Researcher: The target is a type II toxin-antitoxin system VapC family toxin from Brevundimonas sp.

Target sequence: MSTIILDSNVLLWWMAGEDRLLRTGWIERIDTQPGMSLSVVSPWELWVRVGTGKLVLPPAFDRVLAEARFDLLPISVADGRRAGLLPLLHKDPFDRMIIAQALNRDATVVTGDKDFAQYGVRTILV

Starting nanobody, numbered sequentially: EVQLQASGGGFVQPGGSLRLSCAASGATSSNDAQGWFRQAPGKEREFVSAISNGGGEIHYYADSVKGRFTISRDNSKNTVYLQMNSLRAEDTATYYCAWLKRSSDTPARLYWGQGTQVTVSS

Computed backbone of the complex, before any changes:
Amino acid sequence: MSTIILDSNVLLWWMAGEDRLLRTGWIERIDTQPGMSLSVVSPWELWVRVGTGKLVLPPAFDRVLAEARFDLLPISVADGRRAGLLPLLHKDPFDRMIIAQALNRDATVVTGDKDFAQYGVRTILV
Amino acid sequence: EVQLQASGGGFVQPGGSLRLSCAASGATSSNDAQGWFRQAPGKEREFVSAISNGGGEIHYYADSVKGRFTISRDNSKNTVYLQMNSLRAEDTATYYCAWLKRSSDTPARLYWGQGTQVTVSS
Repeated sequence: MSTIILDSNVLLWWMAGEDRLLRTGWIERIDTQPGMSLSVVSPWELWVRVGTGKLVLPPAFDRVLAEARFDLLPISVADGRRAGLLPLLHKDPFDRMIIAQALNRDATVVTGDKDFAQYGVRTILV
Repeated sequence: EVQLQASGGGFVQPGGSLRLSCAASGATSSNDAQGWFRQAPGKEREFVSAISNGGGEIHYYADSVKGRFTISRDNSKNTVYLQMNSLRAEDTATYYCAWLKRSSDTPARLYWGQGTQVTVSS
């Protein structure tokens, strides 16, 4: 079974129980299937949005991440190099890091952003 | 703390109909969503249909069941229904109801009922 990486918005939608994930079956899959990974850039991005007043997270956010047992992916030197050298199709550094991490691990990204596939990364669009 | 009781499964010939029911007990909220999933032997559980109260009652259907299945609910009985018409052999599966409890204060949680078997003869 290949590694699945959730992008930051899918993490948010999972926590909120958004209809868009319910109707795809991904709430169930994230809750029950092994091999779900989350880049450490996703909590970083989300807390930046909280710190700048652009997002409110539920009070139990950190506890839920710990209980969900995601494999947390650290950033390697190779991830940084690949992210920096990706074609300039995306400017968002968090997205570029997630894409780089997925490419370096031959992983699949679950995302709502159809443009991720432009980098040759395998995607599941939700 | 949501307990779900699914019923209404059975044997039916192709082209026939069945109505599944899922009754809930415990604390529920109008912000929750309810749905049906199914699992055929040797396959992963897959989404069938859901009903949500996002700004008004919203219904979702998997492409494979659109036009044949109708989801509904009776809030006075705390029960969700799945009307399954024009059944096909590929609809054979164990059907599970699900209740998605959600709020702004806590992460969402998905509760499951016991499965009910639907068998459509080939």

Modeller: Every structure and every effect on binding here comes from computation, not experiment.

Researcher: The binder's S52, in CDR2, hydrogen-bonds to target D19, and its A108, in CDR3, makes a backbone hydrogen bond with target M15. Do S52L and A108P together make it stick better?

Modeller: No, predicted binding is far worse, with no reliable placement on the target. Leucine lacks serine's hydroxyl and proline lacks a backbone NH, so either swap could cost a hydrogen bond. The starting design remains the current lead.

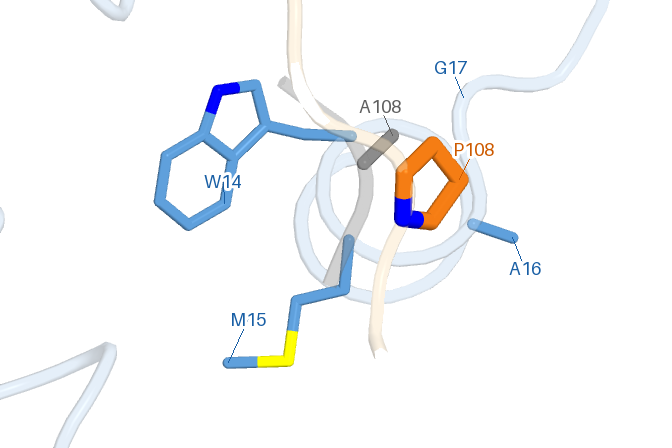
A108P overlaid on the earlier pose near target W14, M15, A16 and G17, with the old side chain gray, the new one orange and target residues blue. Only one of the repeated predictions is pictured each time, with dashes for its possible hydrogen bonds; only those that persist from model to model count as bonds in the text.

Researcher: The binder's D105, in CDR3, grazes target P58 and P59. What is the consequence of D105V?

Modeller: Predicted binding is essentially unaltered, so the swap is not kept. Valine also brushes target A60, but seems too peripheral to bury much surface.

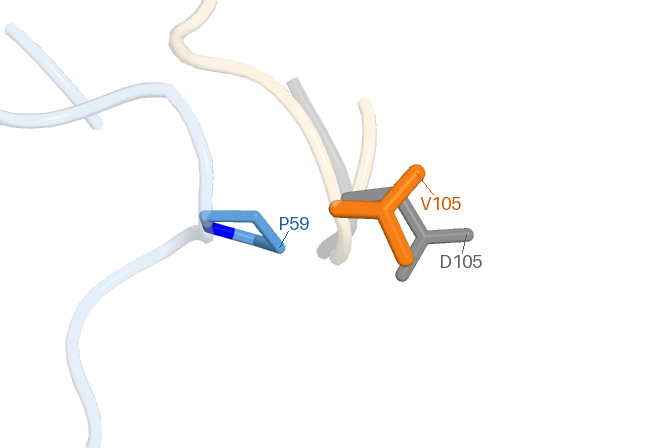
D105V beside target P59.

Researcher: L110, in the binder's CDR3, rests against target I27 and E28. How does L110F compare with the current lead?

Modeller: It is predicted to bind better and becomes the current lead. Phenylalanine keeps those contacts and reaches target L22, probably filling this largely hydrophobic patch more completely.

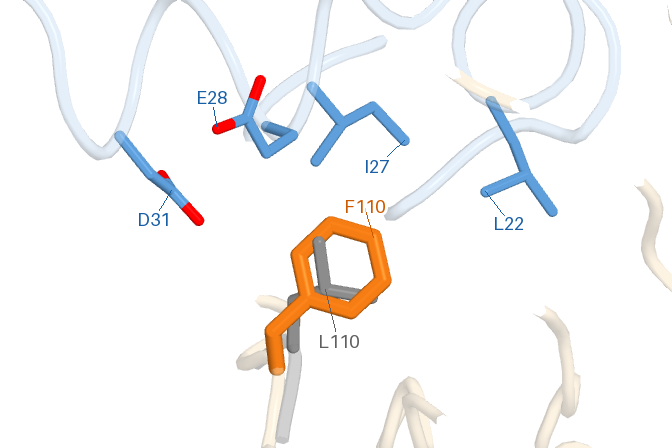
L110F with target L22, I27, E28 and D31.

Researcher: The binder's G54, in CDR2, skims target D19, while its P107, in CDR3, lies against target M15 and V64. How do G54M and P107N affect the favourability of binding?

Modeller: It goes down sharply in the prediction, and no convincing complex forms. Methionine may crowd the CDR2 turn, or losing proline may loosen CDR3; this design cannot separate the two.

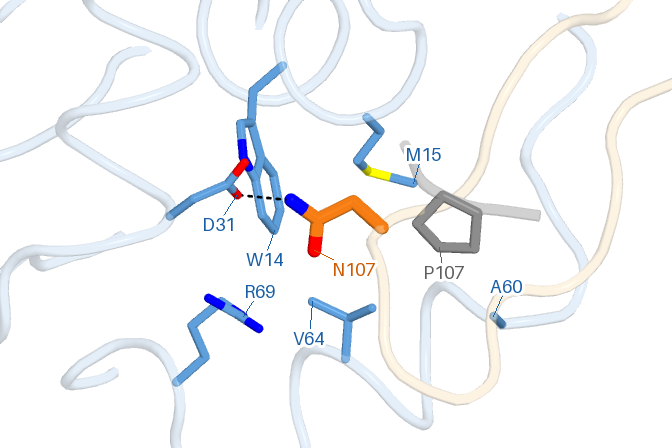
P107N among target W14, M15, D31, A60, V64 and R69.

Researcher: Say we put D105E into the binder, where aspartate just reaches target P58 and P59. Gain, loss or no real change?

Modeller: No real change is predicted, and the current lead stays. Glutamate only grazes target P58, and its longer reach apparently finds no partner for the charge.

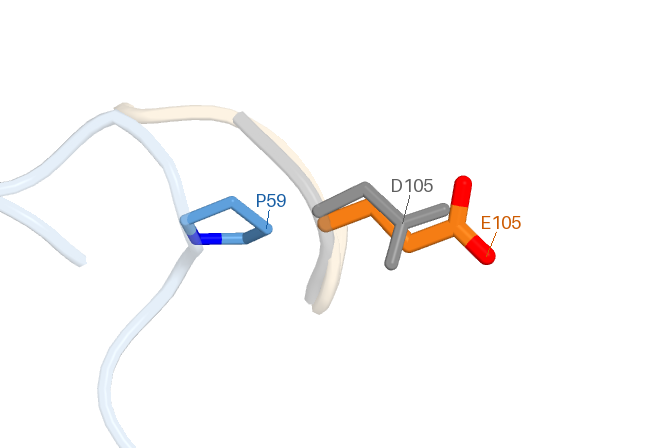
D105E beside target P59.

Researcher: The binder's A108 bonds to the backbone of target M15 and touches A16, while its F110 covers target L22, I27 and E28. What do A108I and F110Y do to affinity?

Modeller: They lower predicted affinity greatly. Y110 keeps the same neighbours, but I108 loses the backbone bond and sits against target G17 and I27. Binder L100 loses target G17, while framework F37 picks up target G25. Branched isoleucine may push the loop out of place, though tyrosine's hydroxyl could also be costly in a hydrophobic patch.

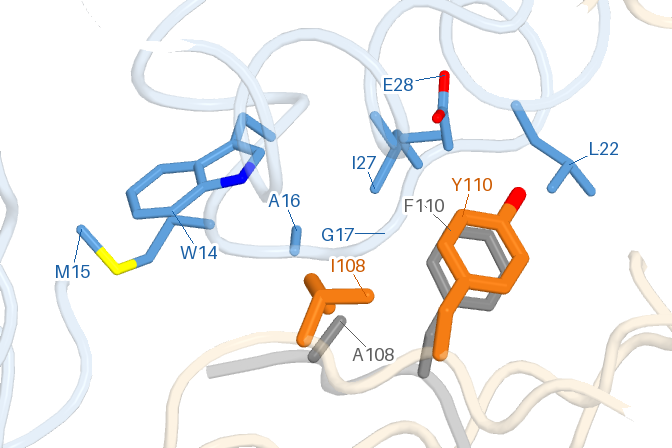
A108I and F110Y with target W14, M15, A16, G17, L22, I27 and E28.

Researcher: The binder's S104, in CDR3, has only a glancing contact with target P58. Does S104T improve binding?

Modeller: No, predicted binding stays roughly where it was, so serine remains. Threonine makes the same faint contact, its extra methyl presumably having little to rest on.

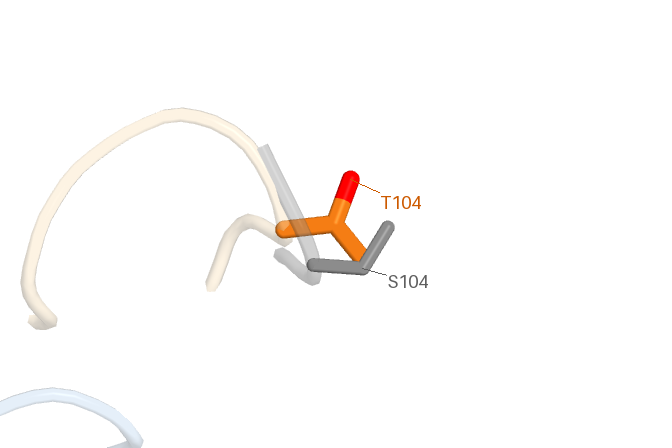
S104T, with no target residue close enough to draw.

Researcher: In the binder's CDR3, L100 contacts target G17 and L22. R102 lies against target G17, hydrogen-bonds to its backbone and forms a salt bridge with D19. F110 covers target L22, I27 and E28. Summarise the effect of L100F, R102E and F110Y.

Modeller: Greatly reduced binding is predicted, in a different pose. F100 now meets target V56, E102 meets target K54, and Y110 grazes target V50. Reversing the charge opposite target D19 plausibly disfavours the original site, but the aromatic swaps may contribute.

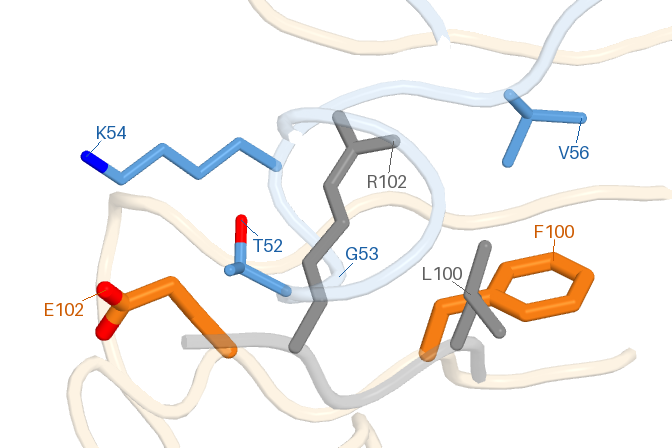
R102E and L100F near target T52, G53, K54 and V56, with the old binder overlaid on the new pose.

Researcher: In the binder's CDR2, S52 hydrogen-bonds to target D19 and I58 brushes it; D105 skims target P58 and P59. How does a design with S52T, I58T and D105Y compare?

Modeller: It is expected to bind better, and all three swaps enter the current lead. T52 keeps the hydrogen bond and also nestles against target D19. T58 makes no lasting contact, and Y105 stays marginal. Threonine's added methyl at 52 is a plausible source of the gain, but no swap is isolated.

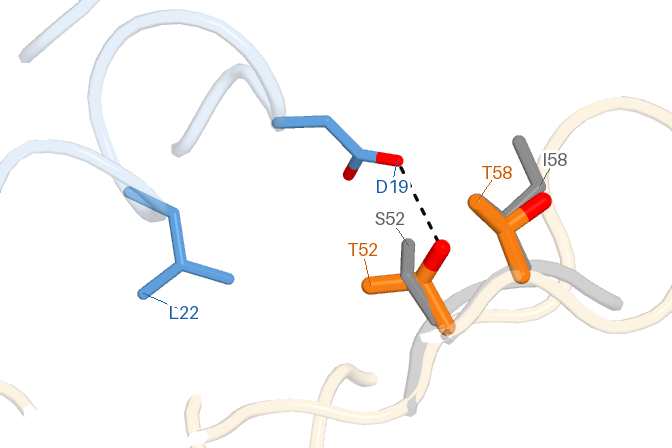
S52T and I58T near target D19 and L22.

Researcher: The binder's P107 still rests on target M15 and V64. How does P107N alone affect the favourability of binding?

Modeller: It is about unaffected in the prediction, and proline stays. Asparagine keeps both contacts, so the ring seems dispensable. That points to G54M in the earlier pairing, although the surrounding sequence has since changed.

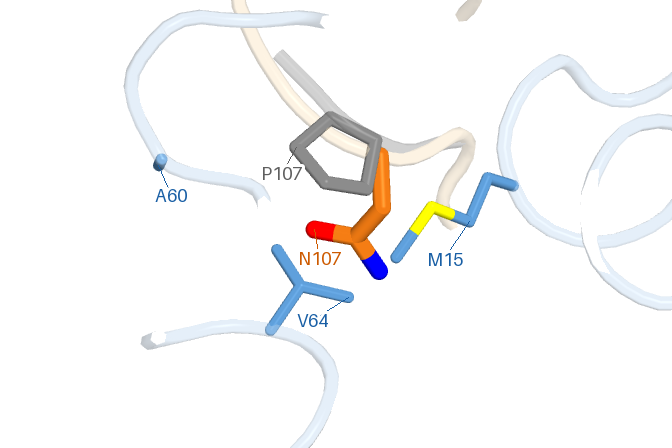
P107N with target M15, A60 and V64.

Researcher: Say we combine L100D and P107L, where the binder's leucine touches target G17 and L22, and its proline target M15 and V64. Gain, loss or neither?

Modeller: A large predicted loss, with no dependable pose. Aspartate would put a charge against hydrophobic target L22, which seems the likelier problem, though leucine at 107 may also fit poorly.

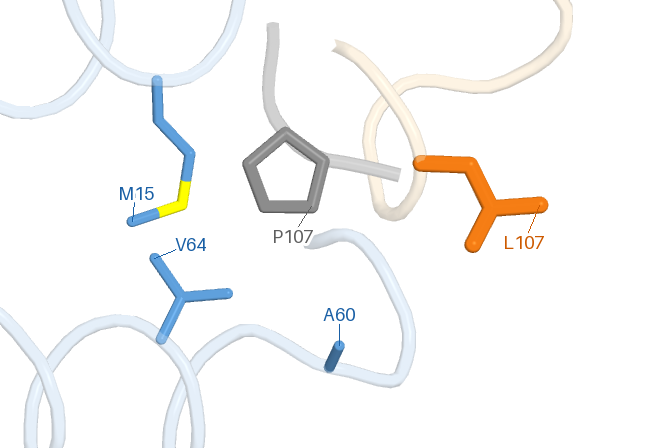
P107L overlaid on the earlier pose near target M15, A60 and V64.

Researcher: The binder's R102 holds target G17 and D19, its T106 in CDR3 grazes target P58, and its F110 covers target L22, I27 and E28. Tell me what R102E, T106Q and F110R do to affinity.

Modeller: Computed affinity falls steeply, and the binder finds no clear position. Glutamate could repel target D19, and arginine would bring charge into the patch around target L22 and I27. Each swap's share is unknown.

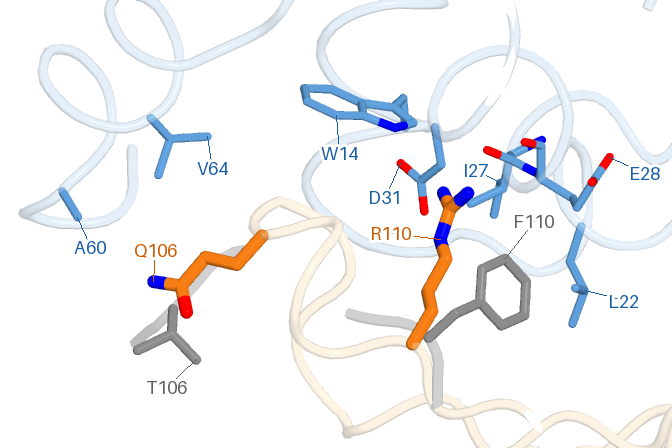
F110R and T106Q overlaid on the earlier pose with target W14, L22, I27, E28, D31, A60 and V64.

Researcher: The binder's L100 sits on target G17 and L22, and its Y105 skims target P58 and P59. Do L100G and Y105G help it stick?

Modeller: No, they make predicted binding much worse and leave the pose uncertain. Removing leucine probably opens a gap against target L22, and the glycines may make CDR3 too flexible.

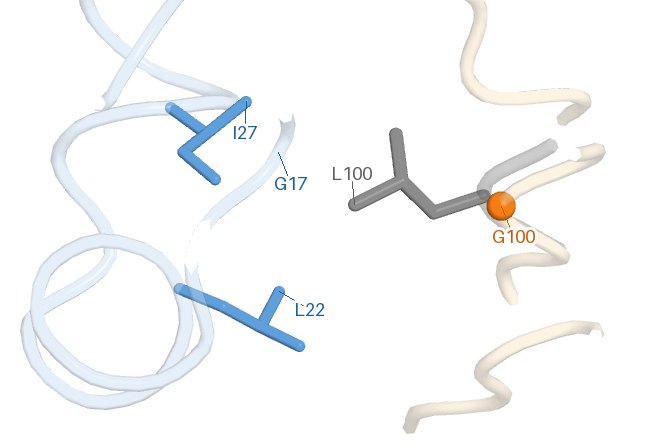
L100G overlaid on the earlier pose near target G17, L22 and I27.

Researcher: The binder's T52 touches and hydrogen-bonds to target D19, while Y105 remains at the fringe by target P58 and P59. What follows from T52W with Y105W?

Modeller: Much weaker binding is predicted, without a trustworthy pose. Tryptophan at 52 removes the hydroxyl and is probably too bulky beside target D19. Position 105 has been tolerant, making it the lesser suspect.

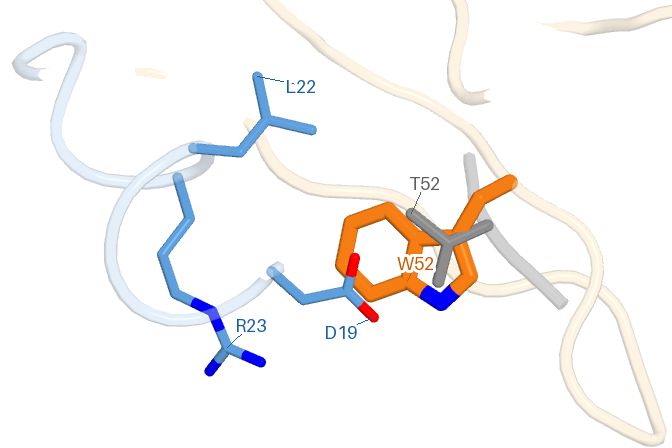
T52W with target D19, L22 and R23.

Researcher: Following Y105E, which replaces that light tyrosine contact with target P58 and P59, how does the binder compare with the current lead?

Modeller: It is predicted to bind comparably, so tyrosine stays. Glutamate grazes the same prolines, suggesting that the aromatic ring contributes little.

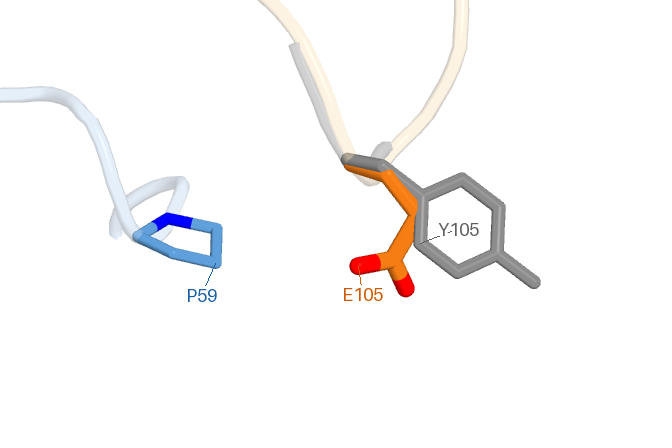
Y105E beside target P59.

Researcher: The binder's L100 contacts target G17 and L22, its Y105 brushes target P58 and P59, and its A108 bonds to the backbone of target M15. How do L100R, Y105H and A108L affect favourability?

Modeller: Predicted favourability drops a long way, and no credible pose emerges. Arginine may be hard to bury by target L22, and leucine may crowd the close backbone approach at 108, but neither is isolated.

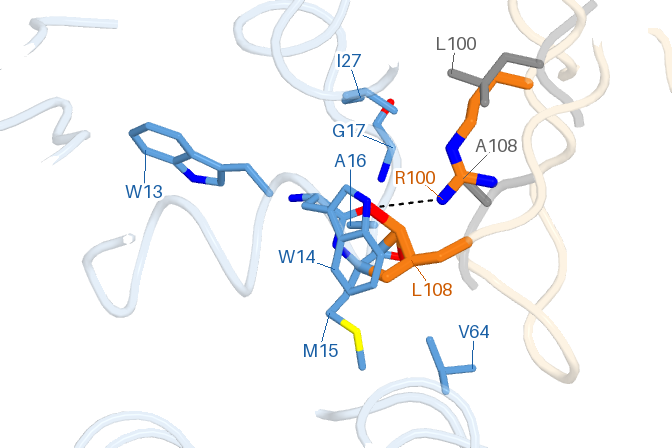
L100R and A108L with target W13, W14, M15, A16, G17, I27 and V64.

Researcher: Say we make only R102Y, replacing the binder arginine that bonds to target G17's backbone and pairs with D19. Gain, loss or no real change?

Modeller: A large predicted loss, with no well-defined complex. Tyrosine cannot form the salt bridge and is unlikely to reproduce the backbone bond. As a lone swap, it suggests that this arginine anchors the interface.

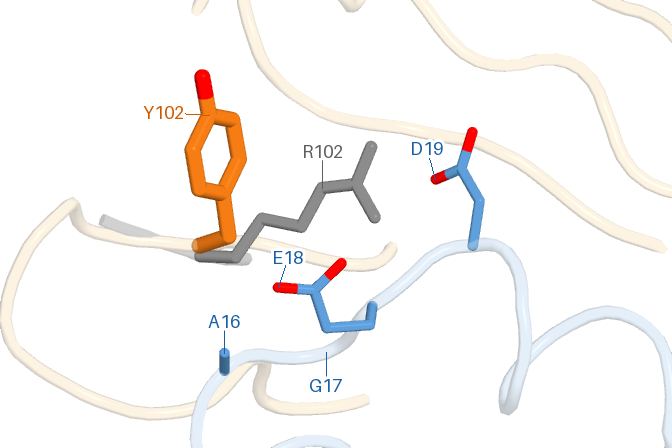
R102Y overlaid on the earlier pose with target A16, G17, E18 and D19.

Researcher: The binder's Y105 skims target P58 and P59, and its P107 rests on target M15 and V64. What do Y105E and P107R together do to affinity?

Modeller: They raise predicted affinity, and both join the current lead. R107 keeps proline's contacts, adds target W14 and forms a salt bridge with target D31. E105 settles against target P59 and makes a backbone hydrogen bond with A60, while binder R102 loses its packing against target G17 but keeps its polar bonds. Since Y105E alone changes little, arginine probably drives the gain, its long chain covering hydrophobic surface while its tip reaches the acid. The swaps may also cooperate.

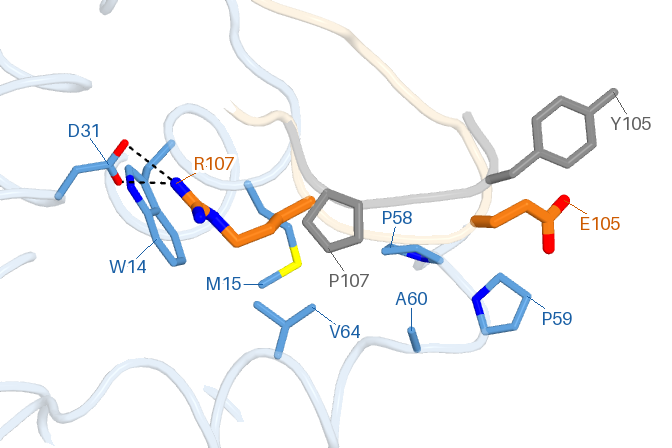
P107R and Y105E with target W14, M15, D31, P58, P59, A60 and V64.

Researcher: Which design is best overall?

Modeller: That one, carrying S52T, I58T, D105E, P107R and L110F. It has a confidently modelled interface and is predicted to bind far better than the start.

Its sequence: EVQLQASGGGFVQPGGSLRLSCAASGATSSNDAQGWFRQAPGKEREFVSAITNGGGETHYYADSVKGRFTISRDNSKNTVYLQMNSLRAEDTATYYCAWLKRSSETRARFYWGQGTQVTVSS

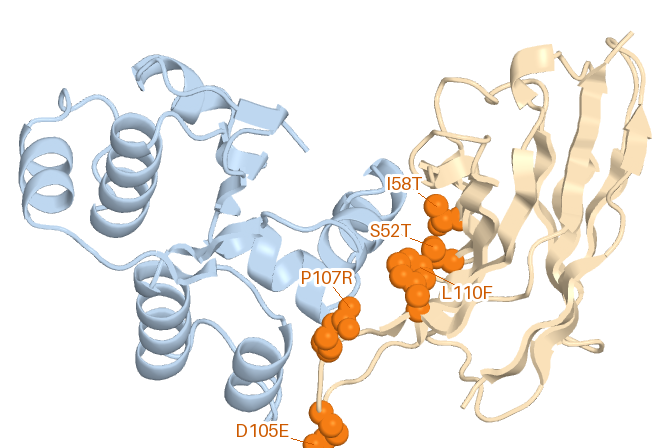
The whole final complex, with the target pale blue, the binder pale orange and side chains that differ from the start as orange spheres.

Researcher: What does this target want from a binder?

Modeller: The predictions favour surrounding target D19 with arginine at binder position 102, a small hydroxyl side chain at 52 and framework Y60. The patch around target L22 and I27 suits hydrophobic residues: leucine at 100 and phenylalanine at 110, with binder F47 and A50 also meeting L22. Framework F37, R45 and W112 rest on target E28. Arginine at 107 spans target W14, M15 and V64 to reach D31, while a small alanine at 108 allows the backbone bond to target M15. Positions 104 and 105 appear more forgiving.

Above all, the predictions argue against replacing R102. With less certainty, because these swaps come in combinations, they disfavour bulk at 52, 54 or 108, proline at 108, charge at 100 or 110, and stripping the side chain from 100.